Designing a nanobody against FliN

The starting design is a nanobody that rests all three CDR loops, and part of its framework, against the flagellar motor switch protein FliN. Every structure and outcome here is a computed prediction, untested by experiment.

Target: MQAPTRSPSSSSPSSSPESVMSQINAVDVEISVVLGRSVLPMAQLLKMGRGAVIPLNATESDEVWILANNHPIARGEISISDDRIAITVTRPADVYDYMAGSA

Starting design: QVQLQESGGGLVQAGGSLRLSCAASGNISSNTAMGWYRQAPGKEREFVAGIYGGKTKYADSVKGRFTISRDNAKNTVYLQMNSLKPEDTAVYYCAAVVFSTLEDYWGQGTQVTVSS

Backbone model:
């Protein structure tokens, strides 16, 4: 009995509206996340070993920046789930609110 | 590393105009936001105008009178200040934010004085 037990779930891309949308969505972007930064003397860096702590200029409550091809697109929160680091998008990037608060 | 140098400040009568320039040395990219801030005597520094990705934003107190613009070929940002008022008197600072590194850069400031 050779029933098609595999659902034909319509994941086939040929000649379908999903194929056209898949072509558009195939454009790759590089996603980067910026947690913060720190400035250290070179001498301090050279003395660091296992267990050293590098403080960043961000707090636990600060949202990270999510960049697409190095342009800010969103803010996010870091989480760890099942030993994976994940970033949850929280809101659109607002470069000007950041600039206004930096005054 | 980025260094910012403001110029174009000075003394001007109320109703007059000035154009500030901010020349950046170093590698400025399209992911760098640029802006102008000002600090009047006895007041906190406040945001005036910003430009990023060809879009601009202004503080309410300067909308319609000030225009920020950017010449990427010259690595320079401008602030055209029209219809100046005595309350615009301040030291004006240029700033840059590089989002890929979260670095903030500041110029040394240029004095603008508007006499009544």
């Amino acid at each position: 009995m050779q029933a098609p037990t595999r659902s034909p779930s319509s994941s086939s891309p040929s000649s379908s509206p999903e194929s056209v949308m898949s072509q558009i969505n195939a454009v790759d972007v590089e996603i980067s996340v910026v947690l913060g930064r720190s400035v250290l003397p070179m001498a301090q860096l050279l003395k660091m070993g296992r267990g050293a702590v590098i403080p960043l200029n961000a707090t636990e409550s600060d949202e990270v920046w999510i960049l697409a091809n190095n342009h800010p697109i969103a803010r996010g929160e870091i989480s760890i789930s099942d030993d994976r680091i994940a970033i949850t998008v929280t809101r659109p990037a607002d470069v000007y609110d950041y600039m206004a608060g930096s005054a | 590393q980025v260094q910012l140098q403001e110029s174009g400040g000075g003394l001007v009568q109320a109703g007059g105009s000035l154009r500030l320039s901010c020349a950046a040395s170093g590698n400025i990219s399209s992911n760098t936001a640029m802006g102008w801030y000002r600090q009047a005597p006895g007041k906190e520094r406040e945001f005036v105008a910003g430009i990023y990705g060809g879009k601009t934003k202004y503080a309410d107190s300067v909308k319609g009178r000030f225009t920020i613009s950017r010449d990427n070929a010259k690595n320079t940002v401008y602030l055209q200040m029209n219809s100046l008022k005595p309350e615009d008197t301040a030291v004006y600072y240029c700033a840059a934010v590089v989002f890929s590194t979260l670095e903030d850069y500041w110029g040394q400031g240029t004095q603008v004085t508007v006499s009544s």

Numbering runs sequentially along each chain. The binder's CDR1 meets target N70 and H71, and CDR2 lies against target Y96, on a helix. CDR3 spreads from target Y98 across W65 to R37, while the binder's framework residues Y37 and F47 cover target M99.

1. What happens with K to F at position 57 and F to Y at position 99? Binder K57 touches target Y96 and pairs with D97, while F99 nestles among target W65, P72, V95 and Y98. Predicted affinity decreases sharply, and no reliable pose emerges. Losing the salt bridge or burying a hydroxyl could each be responsible.

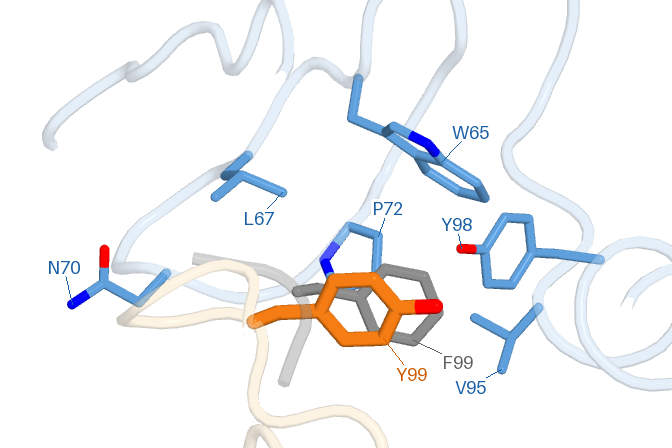
F to Y at position 99, overlaid on the earlier pose, with the old side chain gray, the new one orange and target residues including W65, P72 and Y98 blue. These views use one predicted model apiece and draw its polar contacts as dashes; the text counts only contacts that most of the models share.

2. Suppose F to Y at position 99 comes instead with M to S at position 34, which only grazes target M99? This candidate is also a far poorer predicted binder, with no settled placement. Suspicion falls on the shared tyrosine, whose hydroxyl may not suit a largely nonpolar pocket.

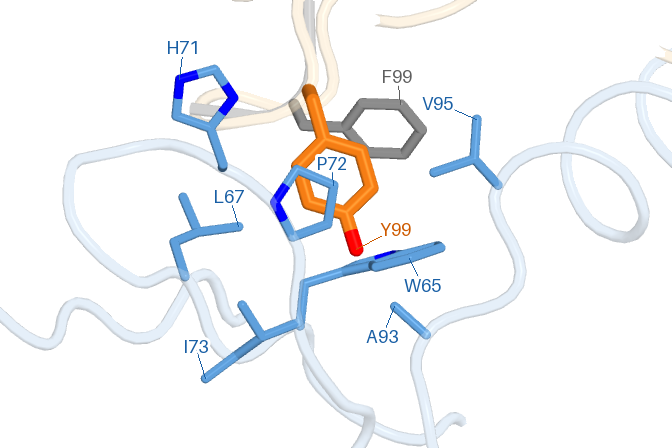
F to Y at position 99, overlaid on the earlier pose near target W65, P72 and V95.

3. How about S to R at position 30 with Y to G at position 52? Both old residues hydrogen-bond to target H71, and binder Y52 also lies against target P72, V95 and Y96. The modelled interaction gets much weaker and the pose becomes uncertain. Removing so well connected a ring is the likelier cause.

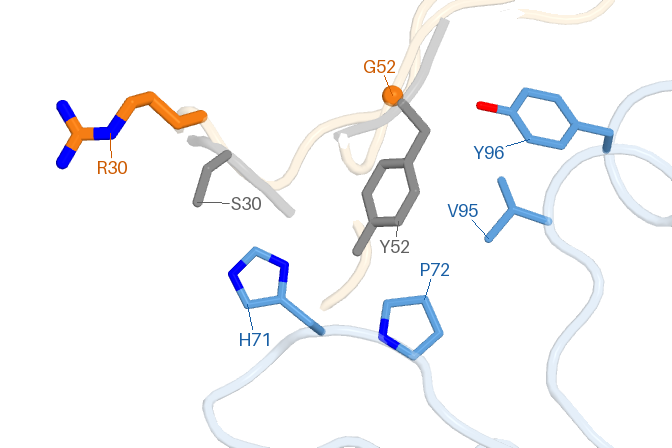
Y to G at position 52 and S to R at position 30, overlaid on the earlier pose near target H71 and Y96.

4. What of G to D at position 53 and S to T at position 100? The glycine has no steady partner, and the serine brushes target V34, L67 and N70. Predicted affinity increases, and this becomes the working design. Binder T100 settles against target L67 and N70, plausibly through its added methyl, while D53 finds no lasting contact. Neither substitution is tested alone.

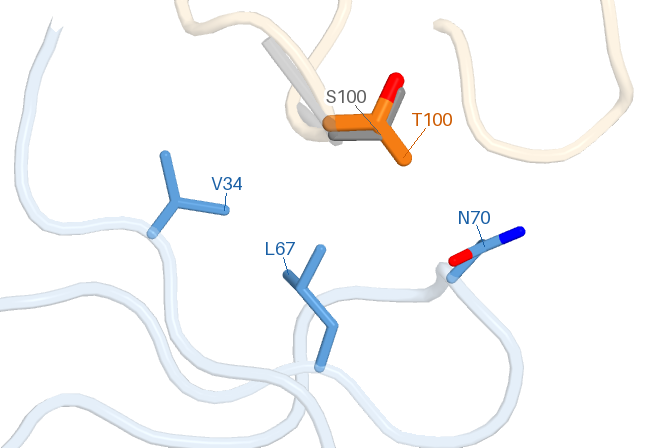
S to T at position 100, beside target V34, L67 and N70.

5. What follows from T to I at position 101 and E to Y at position 103? Both old residues engage target R37, the threonine through a backbone hydrogen bond and the glutamate through a salt bridge. The pair is expected to hurt. The backbone bond survives and binder Y103 leans on the arginine, but the salt bridge goes, as do contacts with target N70 and P72. These losses may outweigh gains such as new backbone bonds from binder L102.

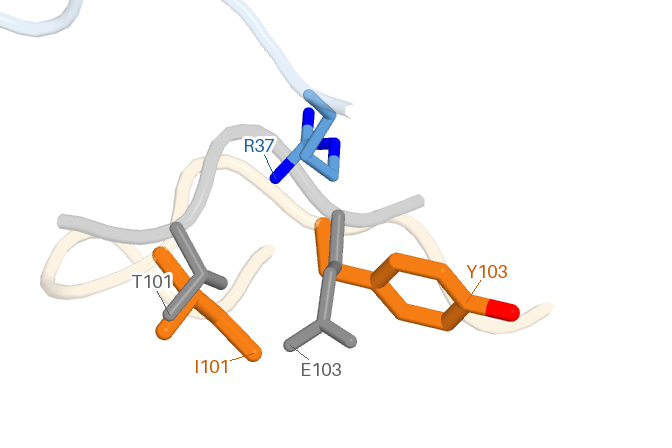
E to Y at position 103 and T to I at position 101, beside target R37.

6. How does the design take N to Y at position 31, G to A at position 50, Y to W at position 52 and L to M at position 102? In order, the old residues contact target N70 and H71, skim Y96 and M99, bridge H71 to the helix, and cover V34, G36 and W65. The set is predicted to destabilize the complex greatly. Crowding is plausible, but there is no trustworthy pose to show where.

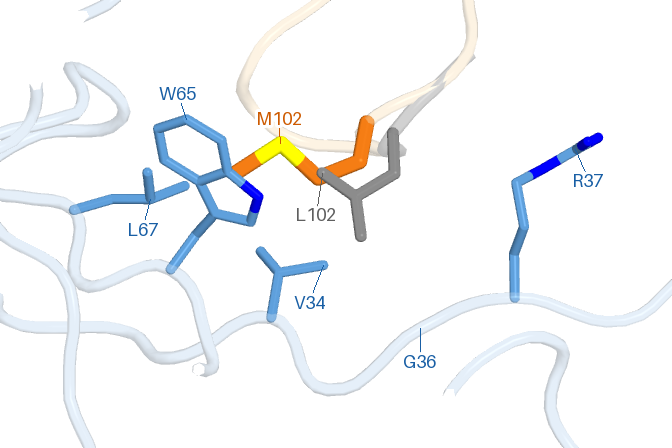
L to M at position 102, overlaid on the earlier pose near target V34, G36 and W65.

7. And N to Y at position 31 with K to M at position 55, T to M at position 100 and L to W at position 102? Binder K55 makes a backbone bond to target Y96, and the others cover target V34, W65, L67 and N70 between them. Predicted affinity decreases steeply, leaving no clear binding mode. The bulkier side chains may not fit.

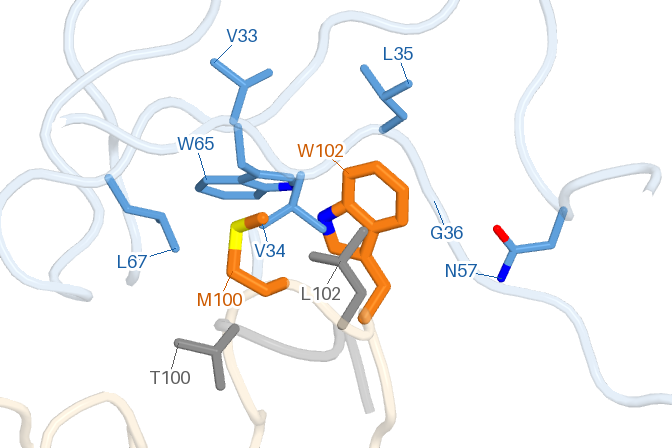
L to W at position 102 and T to M at position 100, overlaid on the earlier pose near target V34, W65 and L67.

8. What comes of N to T at position 31, K to G at position 55, T to I at position 101 and D to I at position 104? The old residues hydrogen-bond to target N70, Y96, R37 and Y98, respectively. The modelled interaction gets stronger, and all four are carried forward. Binder T31 still touches target N70 and H71, and G55 keeps its backbone bond to target Y96, now joined by binder T56. Both isoleucines make only glancing contact. Glycine may let CDR2 settle closer, but with several hydrogen bonds lost, the contacts explain the gain poorly.

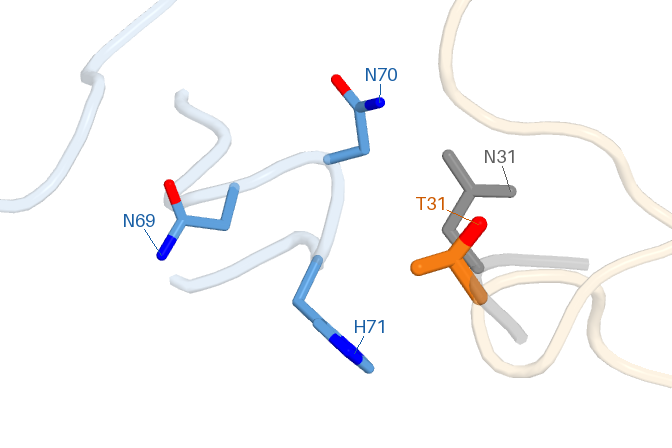
N to T at position 31, beside target N69, N70 and H71.

9. What do G to D at position 50 and G to S at position 55 bring? Binder G50 skims target Y96 and M99, and G55 bonds to that tyrosine through the backbone. The result is a much poorer predicted binder that cannot be placed reliably. A charge forced into a tight, nonpolar spot at position 50 would be a reasonable explanation.

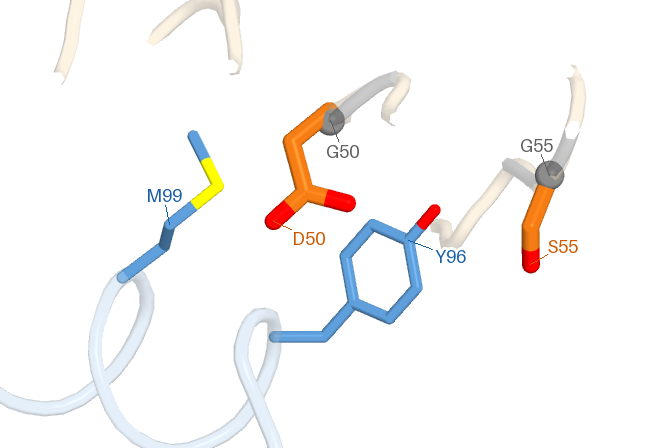
G to D at position 50 and G to S at position 55, overlaid on the earlier pose near target Y96 and M99.

10. What if K to Q at position 57 accompanies F to Y at position 99? The lysine rests on target Y96, and the phenylalanine occupies its pocket beside target W65. Predicted affinity decreases drastically, with no dependable pose. Tyrosine has now fared badly with three different companions, which strengthens the case against its hydroxyl.

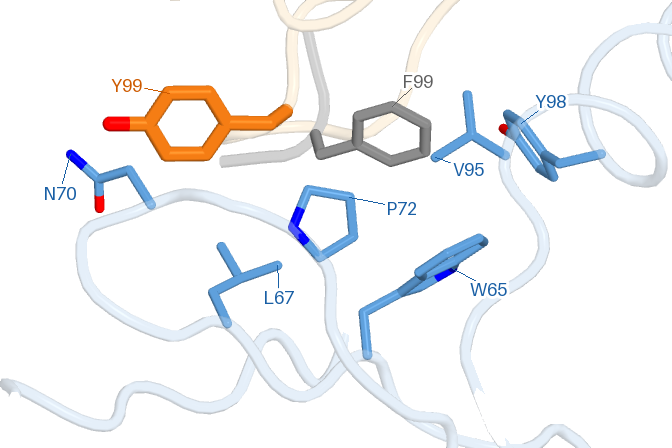
F to Y at position 99, overlaid on the earlier pose among target W65, P72, V95 and Y98.

11. Where do Y to G at position 52 and I to L at position 104 lead? The tyrosine spans target H71, P72, V95 and Y96, whereas the isoleucine hardly reaches target Y98 and S102. The modelled interaction gets far weaker, and its geometry is unresolved. As in candidate 3, the missing ring is the natural suspect.

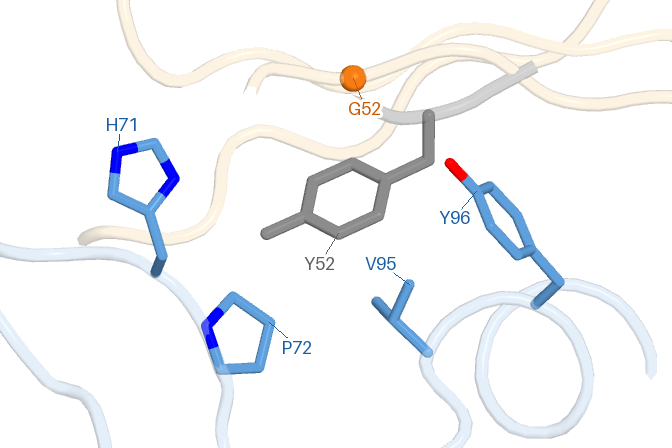
Y to G at position 52, with target H71, P72, V95 and Y96.

12. What happens on restoring starting residues, with T to N at position 31, G to K at position 55, T to S at position 100 and I to T at position 101? The outgoing residues meet target L67, N70, H71 and Y96, and graze R37. This is a poorer predicted binder. Hydrogen bonds to target N70, H71 and R37 return, but binder S100 sits loosely and T56 loses its backbone bond. Snug fit may matter more than the recovered bonds.

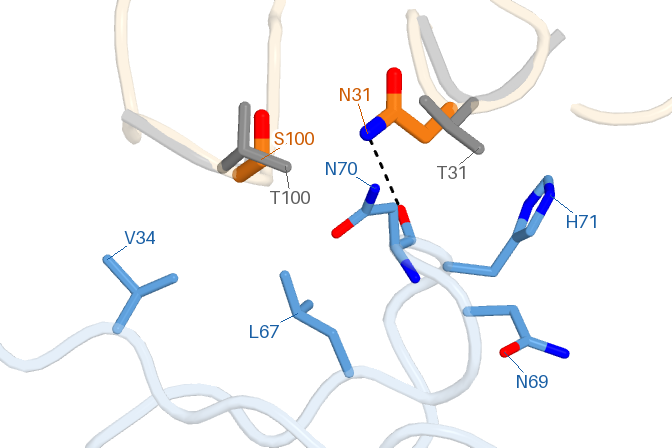
T to N at position 31 and T to S at position 100, near target L67, N70 and H71.

13. How do F to L at position 99 and I to P at position 104 fare? The first site fills the pocket by target W65 and Y98, and the second lightly touches target Y98 and S102. They are expected to hurt badly, and no convincing pose remains. Leucine may underfill the pocket, or proline may distort CDR3.

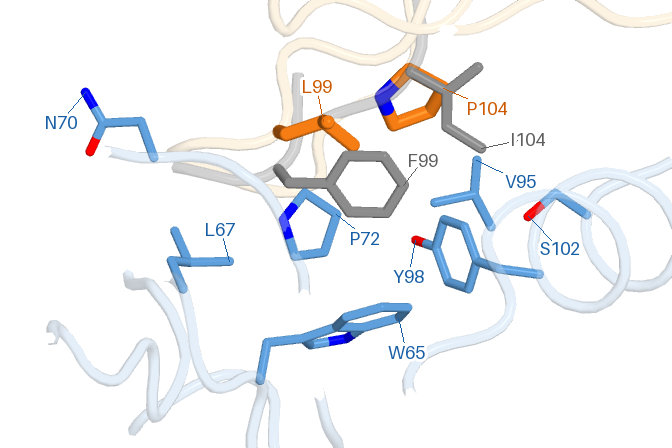
F to L at position 99 and I to P at position 104, overlaid on the earlier pose near target W65, Y98 and S102.

14. What about T to S at position 31 and V to I at position 97? The threonine contacts target N70 and H71, and the valine target Y98 and M99. Predicted affinity is about unchanged, so the working design stays. Both new residues keep the same partners, suggesting some tolerance for a carbon more or less.

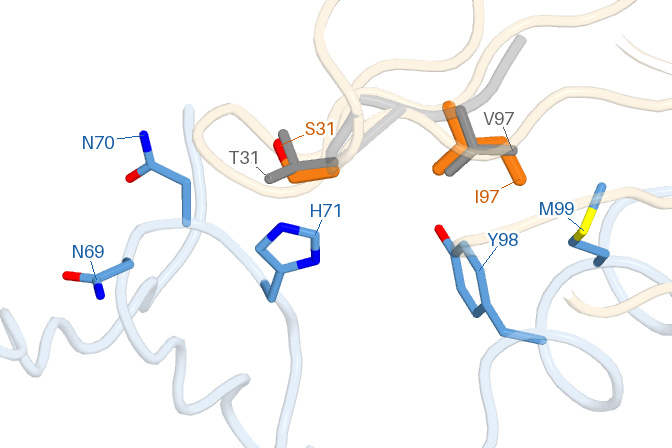
T to S at position 31 and V to I at position 97, near target N70, H71, Y98 and M99.

15. What results from pairing G to S at position 55 with E to Y at position 103? The glycine has its backbone bond to target Y96, while the glutamate by now lacks a steady partner. The pair is predicted to stabilize the complex and joins the working design. Binder S55 keeps that bond and adds another to target Y96, Y103 lies against target R37, and I104 closes on target Y98. Unlike in candidate 5, the tyrosine costs no salt bridge, which may explain the difference. The serine's acceptability also points to binder D50 as the trouble in candidate 9.

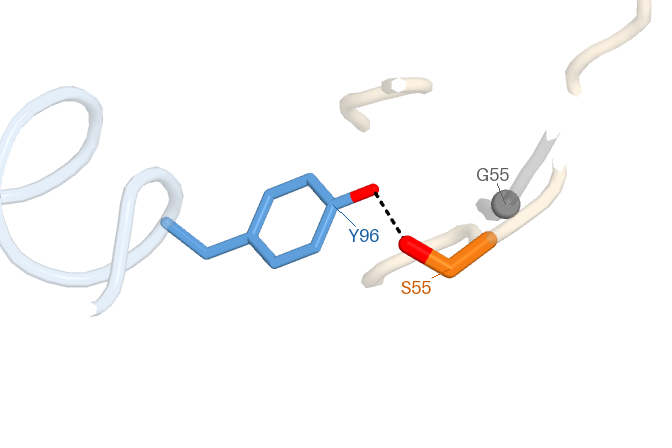
G to S at position 55, beside target Y96.

16. What is the effect of S to N at position 30, G to Y at position 50, D to R at position 53 and F to Y at position 99? Binder S30 grazes target H71, on which D53 now rests, G50 skims the target helix, and F99 fills its pocket. Predicted affinity decreases heavily, with no credible pose. The suspect hydroxyl is back, and a ring at position 50 may clash too.

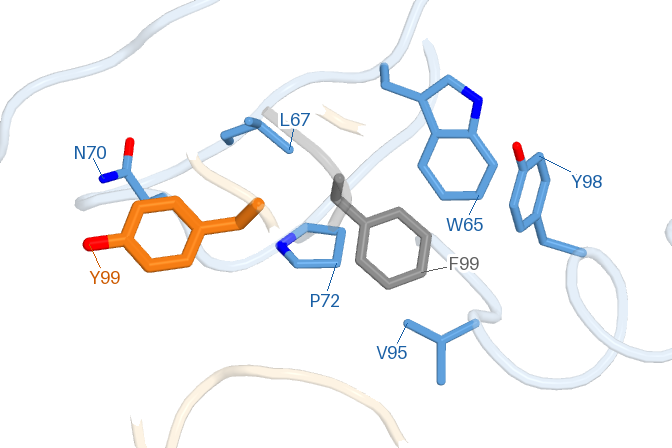
F to Y at position 99, overlaid on the earlier pose beside target W65, V95 and Y98.

17. How about T to I at position 31, D to R at position 53, T to E at position 56 and T to D at position 100? Binder T56 has a backbone bond to target Y96, and the rest cover target L67, N70 and H71. The modelled interaction gets weaker. Binder I31 loses steady contact, R53 and E56 only brush the target, and D100 keeps target N70 but not L67. The cost probably comes from several loosened contacts together.

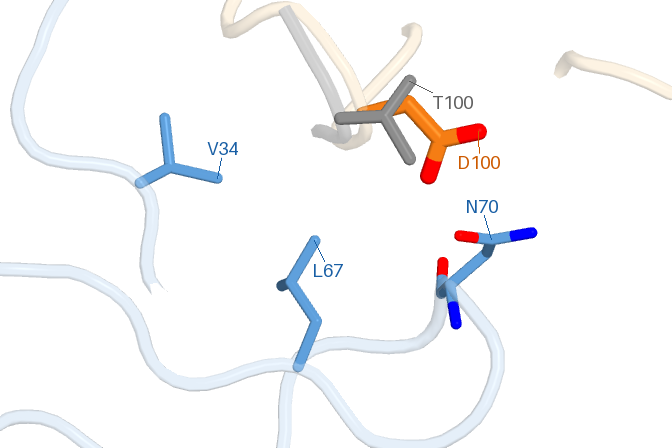
T to D at position 100, beside target V34, L67 and N70.

18. Suppose the substitutions are I to M at position 51, Y to N at position 52, D to R at position 53 and T to G at position 100? The old residues respectively graze target Y96, span H71 to the helix, rest on H71, and touch L67 and N70. This candidate is a far poorer predicted binder, without a well-defined pose. Losing the ring at position 52 again seems a likely contributor.

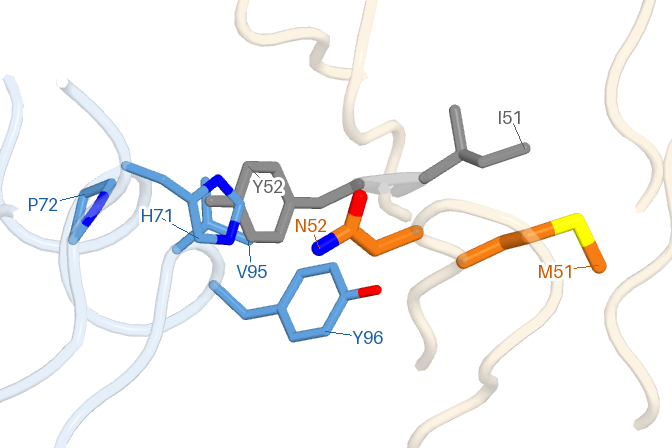
Y to N at position 52 and I to M at position 51, with target H71, P72, V95 and Y96.

19. What comes of M to W at position 34, G to L at position 35, K to I at position 57 and I to E at position 104? The first two sites just reach target M99, while the lysine rests on target Y96 and the isoleucine on Y98. The set is predicted to destabilize the complex severely, leaving the pose in doubt. Added bulk may disturb the nanobody's core or crowd the target helix.

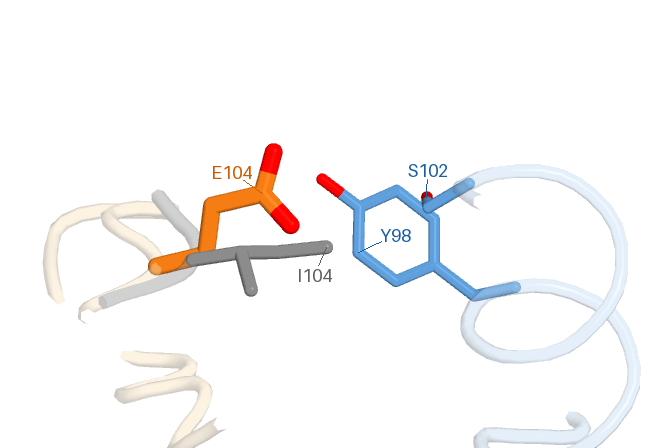
I to E at position 104, overlaid on the earlier pose near target Y98 and S102.

The best design overall is candidate 15, which also carries the substitutions of candidates 4 and 8, with serine succeeding glycine at position 55. It is a far better predicted binder than the start, though its modelled interface is only moderately certain.

Final design: QVQLQESGGGLVQAGGSLRLSCAASGNISSTTAMGWYRQAPGKEREFVAGIYDGSTKYADSVKGRFTISRDNAKNTVYLQMNSLKPEDTAVYYCAAVVFTILYIYWGQGTQVTVSS

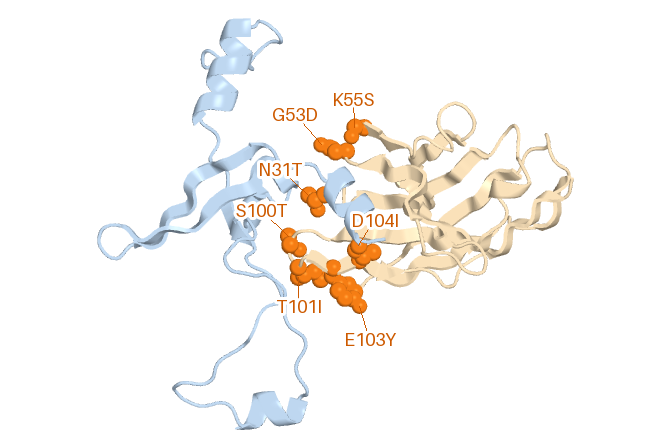
The final complex, with the target pale blue, the binder pale orange and side chains that differ from the start as orange spheres.

What, then, does FliN want from a binder? The predictions favor two aromatic anchors: F99 in the pocket of target W65, P72, V95 and Y98, and Y52 reaching from target H71 to Y96. Every candidate that replaces either fares far worse, though always with other substitutions present. Around them, binder Y37, F47 and V97 cover target M99, and L102 supplies a nonpolar side chain for target V34 and W65.

At the edges, the favored combinations have a small polar residue at position 31, aspartate at 53, serine at 55 bonding to target Y96, and threonine at 100 against target L67 and N70. They include isoleucines at 101 and 104, and tyrosine at 103 where it displaces no salt bridge. The predictions argue against a hydroxyl on the ring at position 99 and against losing the ring at 52. More tentatively, they discourage bulk at positions 31, 34 and 35, charge at 100, and anything larger than glycine at 50.